# Shaping an antibody against a pyridoxamine 5'-phosphate oxidase domain protein

The target is a pyridoxamine 5'-phosphate oxidase N-terminal domain-containing protein from the Terrabacteria group. The site spans helix, strand and loop residues, mixing charged side chains with alanines, leucines and threonines.

The target sequence, possibly one domain of the protein: MSYTFNDPAIQNFLADGTRTGHLAYTASDGRPLTVPIWFVVDGDRLAFNTGATTAKARAMQRDPRVALCVDLQEPPYGFVTVQGAVELSDDLSEVARIAAACGGRYMGADRAEEFGARNGVPGELVVWITPTKVIAQLDATA

The starting binder, an antibody Fv with heavy and light chains: VH: QVQLQESGAELVRPGASVKLSCKASGYKSTFTFTNWVKQRPGQGLEWIGNIFLKDDDTNYNQKFKDKATLTVDKSSNTAYIQLSSPTSEDSAVYYCTRRHNYGEYWGQGTTLTVSA VL: DIQLTQSPALMSASPGEKVTMTCSASSSISFVYWYQQKPRSSPKPWIYLTSKLASGVPARFSGSGSGTSYSLTISSMEAEDAATYYCQQQGYARLTFGGGTKLELK

Modelled complex:
């Protein structure tokens, strides 16, 4: 099955509930690295926050290629992998906006403002992932 | 609205050092590179190098490492390129660019003419 | 360093013709970017991340490719498409431009 990022089935899978993303990126020495992240769908992109001084931030600034995998822990064990390129910004209005969105998604809508204020501060970045390819199997048991 | 405003055209004698500028407006991020690109009349685009606005980290095309010096003034959001010992080979249009999530923003270019 | 070779260096097309130009990389890369440049103007972002059209670019343009072979296609040539097109790639904070393809109206 060939999907695009803007396919409603893909958008709904990525936005549903509190499914964390497993971000893959390239270390400066070429090693593959992966970490869990909180993320949101932000229009035709994915977005998350990270600290500006983290090794992850500098690695992605130098090599913008990433993949994000979201999967189910129960039948039908579906998954979506979004391959793409990142852009990083320390624009505080955008950092705060995405911090509030992530906090609202994962900790509850009533805490979005709290997380925006806590994590939307100098020293933090927003990272956007522009999708280039989607690999998905919404029912991995079929 | 993001804009990159480059300094005006320059006419210099060989050997007279010159410094060109690129001021960004409407652009709030410092976590970005400013790239410099050279284009001689009737020729293609050559990447000179870039500078990271937040920490002044620089990368140079080896061809230009002894010709160009890149600096940035974070408080004015202005990037600079200084060309040492200009010759007629340095006569060109010099562009600055910054990559953004929908592509790149380009300045209008600065024409440098080096004449005897 | 990655080298990008654009071909052909010069081509012409009549209105309505399909146009395809190529950008070949000396080793495998993940994306190419395309720029359109008209005389006395700065290059304009045209196609980014291999296949995505920049804002305001007509739908008759498309980009494709992977690995070492990439292309820009115009499904039906129009007079305003006459320009020089450059491909570009990004490595570890470094950029490389192709030599350009000049497209003329026949």
């Amino acid at each position: 099955m060939s999907y695009t990022f803007n396919d409603p089935a893909i958008q709904n899978f990525l936005a549903d509930g509190t499914r964390t993303g497993h971000l893959a990126y390239t270390a400066s020495d070429g090693r593959p690295l992966t970490v869990p992240i909180w993320f949101v769908v932000d229009g035709d992109r994915l977005a998350f926050n990270t600290g500006a001084t983290t090794a992850k931030a500098r690695a992605m600034q130098r090599d913008p290629r990433v993949a994000l995998c979201v999967d189910l822990q129960e039948p039908p064990y579906g998954f979506v992998t979004v391959q793409g390129a990142v852009e990083l910004s320390d624009d505080l209005s955008e950092v705060a906006r995405i911090a509030a969105a992530c906090g609202g998604r994962y900790m509850g809508a009533d805490r979005a403002e709290e997380f925006g204020a806590r994590n939307g501060v100098p020293g933090e970045l927003v990272v956007w992932i522009t999708p280039t390819k989607v690999i998905a199997q919404l029912d991995a048991t079929a | 609205q993001v804009q990159l405003q480059e300094s005006g055209a320059e006419l210099v004698r060989p050997g007279a050092s010159v410094k060109l500028s690129c001021k960004a407006s409407g652009y709030k991020s410092t976590f970005t590179f400013t790239n410099w690109v050279k284009q001689r009349p009737g020729q293609g685009l050559e990447w000179i190098g870039n500078i990271f606005l937040k920490d002044d980290d620089t990368n140079y095309n080896q061809k230009f490492k002894d010709k160009a010096t890149l600096t940035v003034d974070k408080s004015s959001n202005t990037a600079y390129i200084q060309l040492s010992s200009p010759t007629s080979e340095d006569s060109a249009v010099y562009y600055c660019t910054r990559r953004h999530n929908y592509g790149e923003y380009w300045g209008q270019g600065t024409t440098l003419t080096v004449s005897a | 360093d990655i080298q990008l070779t654009q071909s052909p260096a010069l081509m012409s097309a009549s209105p309505g013709e399909k146009v395809t130009m190529t950008c070949s990389a000396s080793s495998s890369i993940s994306f190419v970017y395309w720029y359109q440049q008209k005389p006395r103007s700065s290059p304009k972002p045209w196609i980014y991340l291999t296949s995505k059209l920049a804002s305001g670019v007509p739908a008759r343009f498309s980009g494709s490719g992977s690995g070492t072979s990439y292309s820009l296609t115009i499904s039906s040539m129009e007079a305003e498409d006459a320009a020089t097109y450059y491909c570009q790639q990004q490595g570890y904070a470094r950029l490389t431009f192709g030599g350009g393809t000049k497209l003329e109206l026949k």

Every structure and outcome here is a computed prediction, and nothing has been measured. Binder residues are marked heavy or light and numbered sequentially along each chain, not by an antibody scheme. Each design is compared with the template, the best design so far.

## The heavy chain's second and third loops

Heavy Asn101, in CDR-H3, hydrogen-bonds through its backbone to target Glu87 on a strand. What does heavy Asn101Tyr do?

Computed binding goes down sharply, and the antibody can no longer be placed reliably. Tyrosine has the same backbone, so the likely trouble is that its bulky ring crowds the site or reshapes the loop.

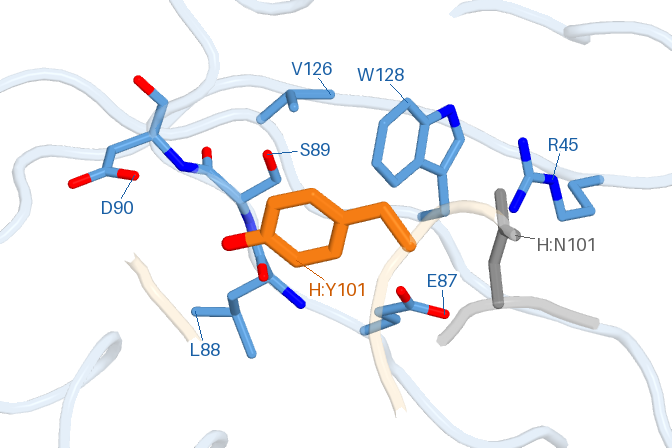
Heavy Asn101Tyr laid onto the template's pose, with the old side chain gray, the new one orange and target residues, including Arg45 and Glu87, blue. Here and below, any dashes link polar atoms that lie close in one sampled model; a bond that most other predictions lack is treated as absent in the text.

Heavy Asp56, in CDR-H2, has no lasting contact with the target. How does heavy Asp56Gly fare?

It is a poorer predicted binder, with an uncertain position on the target. Contacts do not explain this, though glycine may loosen a loop whose neighbours, heavy Asp55 and Asp57, form salt bridges to target arginines.

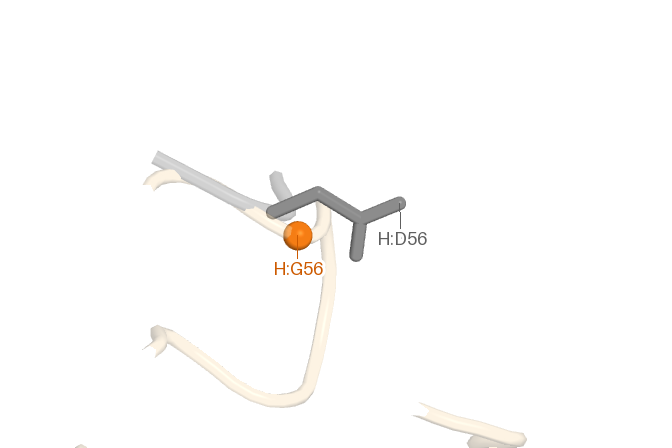
Heavy Asp56Gly laid onto the template's pose, with no target residue close enough to draw.

In the same loop, heavy Phe52 rests against target Gln61 on a helix. What follows when heavy Phe52Tyr adds a hydroxyl?

The replacement is predicted to be strongly deleterious, and no dependable complex emerges. The hydroxyl may lack room, or lose its surrounding water without finding a partner.

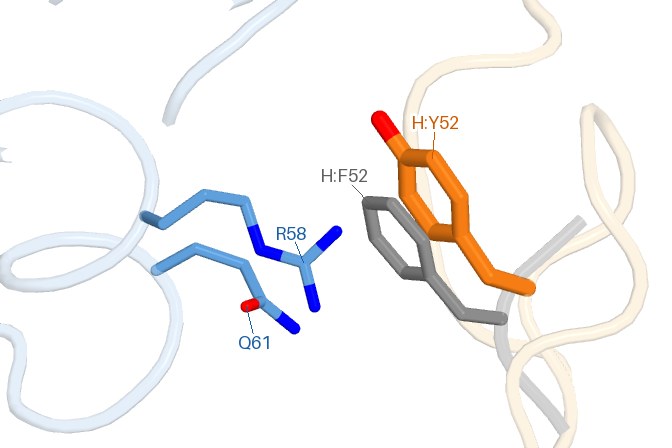
Heavy Phe52Tyr laid onto the template's pose beside target Arg58 and Gln61.

## The first loop of each chain

Light Phe31, in CDR-L1, lies against the target's strand residues Arg65 and Ala85. How does this surface respond to light Phe31Tyr?

Predicted binding is much weaker, leaving no trustworthy contacts to inspect. One possibility is that the ring's tip sits too close to the target to accept a polar extension.

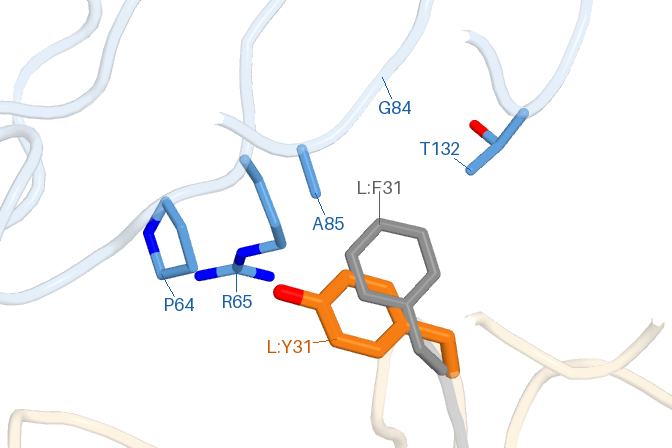
Light Phe31Tyr near target Arg65, Ala85 and Thr132.

Heavy Phe31, in CDR-H1, nestles against target Gln61, Leu88 and Leu125. What about heavy Phe31Asp?

This design is a far poorer predicted binder with no well-defined placement, so the starting antibody remains the template. Aspartate probably leaves the leucines uncovered while bringing negative charge near target Asp90.

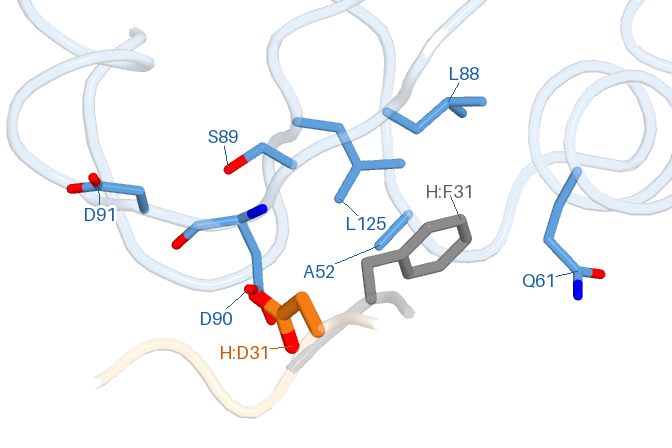
Heavy Phe31Asp laid onto the template's pose near target Gln61, Leu88, Asp90 and Leu125.

## Around the target's helix

Heavy Phe33, in CDR-H1, also leans on target Gln61. What happens with heavy Phe33Arg?

Computed binding goes up, and this design becomes the template. The arginine hydrogen-bonds to target Gln61, suggesting that a long, flexible donor suits the glutamine's amide better than a ring does from this position.

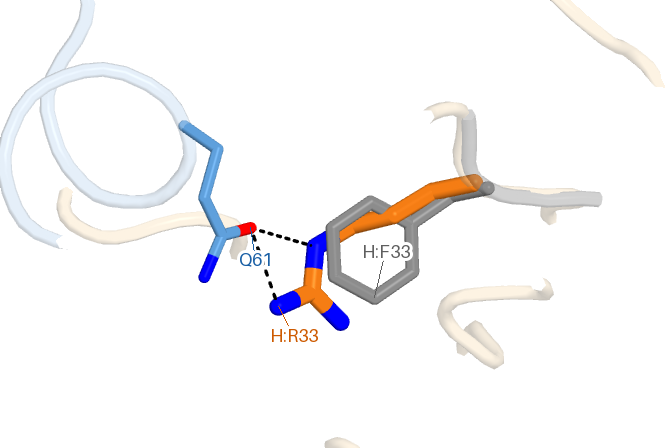
Heavy Phe33Arg beside target Gln61.

Heavy Phe52 still presses against that same glutamine. How does heavy Phe52Gln compare?

Predicted binding is weaker. The new side chain hydrogen-bonds to target Gln61, and some packing appears elsewhere. However, heavy Arg33 loses its own bond to that residue, heavy Asp55 loses its salt bridge to target Arg58, and light Tyr92 loses a backbone bond to target Arg62. Together with the tyrosine result, this suggests that heavy position 52 prefers a nonpolar side chain.

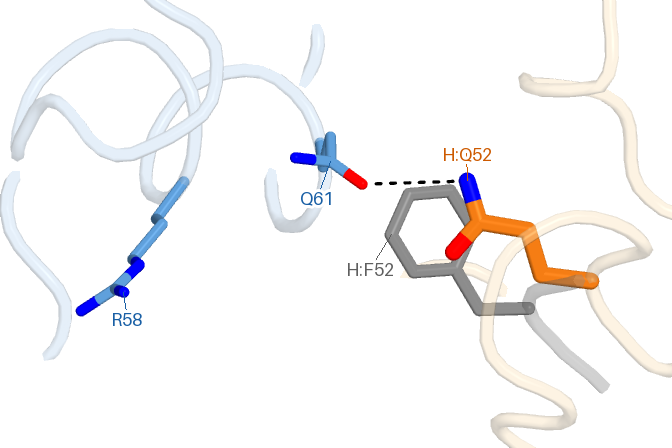
Heavy Phe52Gln beside target Arg58 and Gln61.

Heavy Phe31 covers target Gln61, Leu88 and Leu125 with a single ring. What comes of heavy Phe31Trp?

The replacement is predicted to be beneficial and joins heavy Arg33 in the template. Tryptophan keeps those contacts and also reaches target Ala52, Ala57, Arg58 and Asp90, although light Tyr92 loses its backbone bond to target Arg62. The broader ring probably fills more of a largely nonpolar hollow, which would also explain the aspartate result.

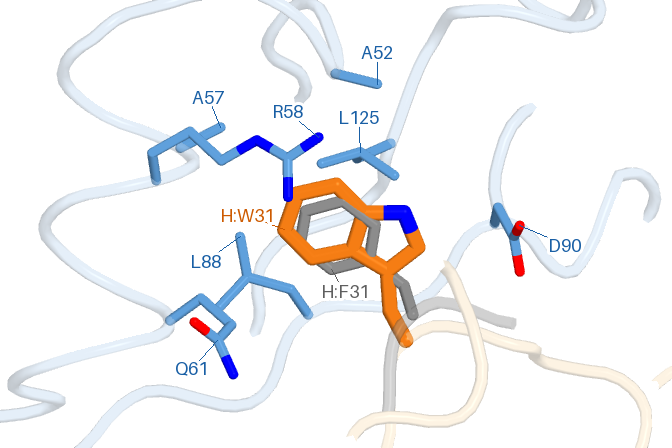
Heavy Phe31Trp among target Ala52, Ala57, Arg58, Gln61, Leu88, Asp90 and Leu125.

## The third loop of each chain

Heavy Arg99, in CDR-H3, only grazes target Glu87. What is the effect of heavy Arg99Ser?

It is predicted to be damaging. Serine makes no persistent contact, and heavy Trp31 loses touch with target Ala57 and Arg58. Arginine may support the neighbouring loops, or offer a favourable charge near the glutamate.

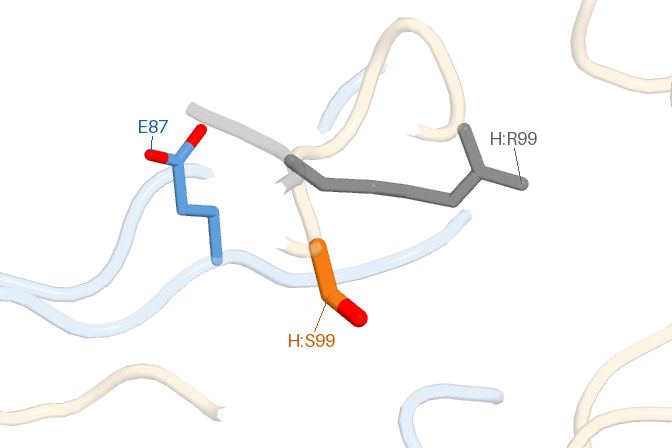
Heavy Arg99Ser near target Glu87.

Light Tyr92, in CDR-L3, lies against target Asp63 and hydrogen-bonds to target Arg65. Where does light Tyr92Leu lead?

The design is a better predicted binder and becomes the template. Leucine packs against target Arg62 and Asp63, while light Ser30 now bonds to target Arg65. A backbone bond between light Ala93 and target Arg62 disappears. The smaller side chain may fit better along the hydrocarbon part of that arginine.

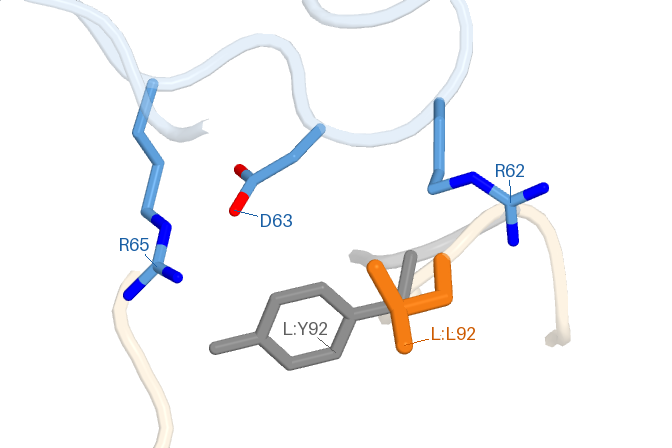
Light Tyr92Leu beside target Arg62, Asp63 and Arg65.

## From the helix across to the strands

Heavy Phe52 continues to rest on target Gln61. What does heavy Phe52Leu bring?

It is predicted to be neutral, so the template keeps phenylalanine. Leucine touches the same glutamine, and hydrogen bonds missing from the current template return, from heavy Arg33 to target Gln61 and from light Ala93 to target Arg62. Nonpolar character seems to matter more here than aromaticity.

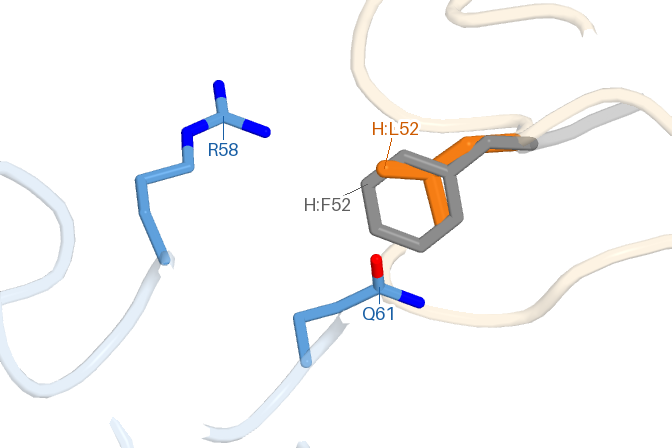
Heavy Phe52Leu beside target Arg58 and Gln61.

Light Gly91, in CDR-L3, makes no consistent target contact. What changes with light Gly91Tyr?

Computed binding stays about level, and the template stands. The ring merely brushes target Arg65, while heavy Arg33 regains its bond to target Gln61. There appears to be room for bulk but little for it to grip.

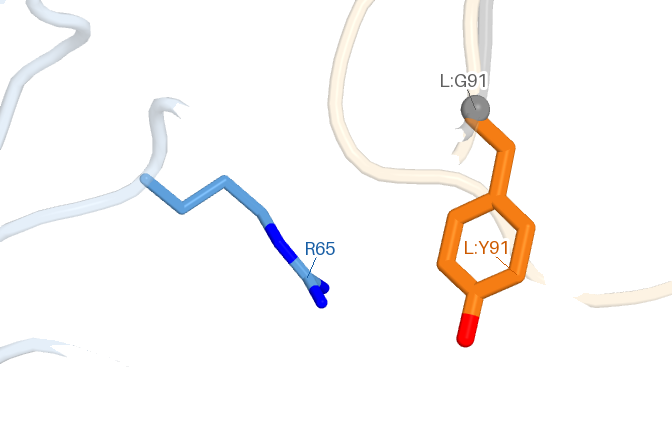
Light Gly91Tyr near target Arg65.

Heavy Asn59, in CDR-H2, has no regular partner on the target. How does heavy Asn59Tyr turn out?

Predicted binding is weaker. Tyrosine hydrogen-bonds to target Arg62, and the bonds from heavy Arg33 and light Ala93 return. Yet light Leu92 parts from target Arg62, and light Phe31 from target Thr132. The lost packing may outweigh the added bonds.

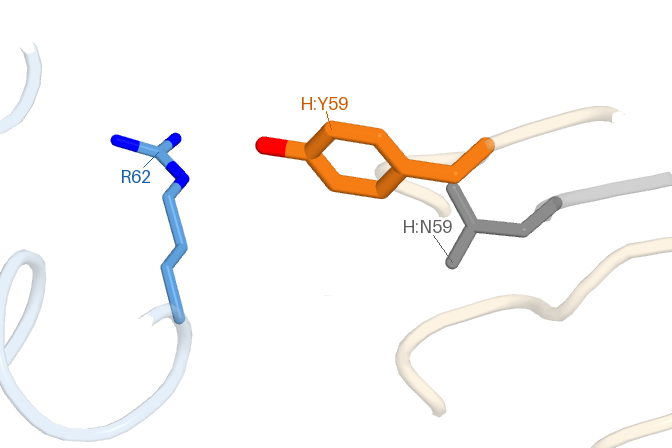
Heavy Asn59Tyr beside target Arg62.

In the template, light Phe31 spans target Arg65, Ala85 and Thr132. What results from light Phe31Met?

Computed binding goes down. Methionine only skims target Arg65, although light Ala93 recovers its backbone bond. Considering tyrosine too, this patch seems to prefer a flat ring without a polar tip.

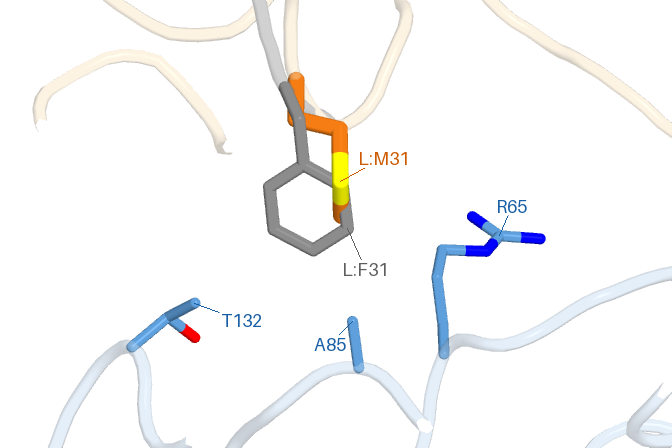
Light Phe31Met near target Arg65, Ala85 and Thr132.

Heavy His100, in CDR-H3, makes glancing contact with target Glu87. How does heavy His100Lys perform?

It is predicted to be tolerated, with no clear gain, and is not carried forward. Lysine's contact with the glutamate is just as marginal, perhaps too loose for its charge to help. Heavy Tyr102 gains contacts with target Ala85 and Val86, without evident benefit.

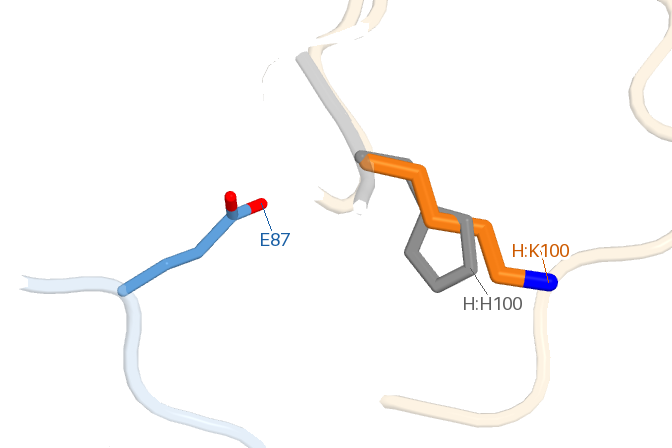
Heavy His100Lys near target Glu87.

## The whole interface

The best design combines heavy Phe33Arg, heavy Phe31Trp and light Tyr92Leu, and is a far better predicted binder than the starting antibody.

Its sequence: VH: QVQLQESGAELVRPGASVKLSCKASGYKSTWTRTNWVKQRPGQGLEWIGNIFLKDDDTNYNQKFKDKATLTVDKSSNTAYIQLSSPTSEDSAVYYCTRRHNYGEYWGQGTTLTVSA VL: DIQLTQSPALMSASPGEKVTMTCSASSSISFVYWYQQKPRSSPKPWIYLTSKLASGVPARFSGSGSGTSYSLTISSMEAEDAATYYCQQQGLARLTFGGGTKLELK

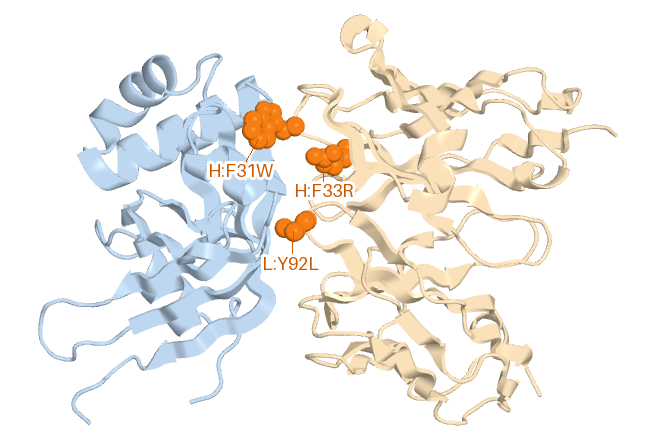
The final complex, with the target pale blue, the binder pale orange and side chains that differ from the start as orange spheres.

On the heavy chain, the predictions favor a large aromatic at position 31, over target Leu88 and Leu125, and a nonpolar residue at 52, against target Gln61. They prefer arginine to phenylalanine at heavy 33, though its hydrogen bond comes and goes. On the light chain, they favor phenylalanine at 31 across the strands and leucine at 92 against target Arg62 and Asp63.

Other modelled contacts go untested by replacement. Heavy Ser29 and Thr30 bond to target Asp90, heavy Asp55 pairs with target Arg58, and light Leu49 and Lys52 cover target Thr130.

The predictions also favor keeping heavy Asp56, Asn59, Arg99 and Asn101, even though their side chains show little direct contact. They argue against an acid at heavy 31, polar groups at heavy 52, tyrosine or methionine at light 31, and new hydrogen bonds that come at the cost of neighbouring interactions.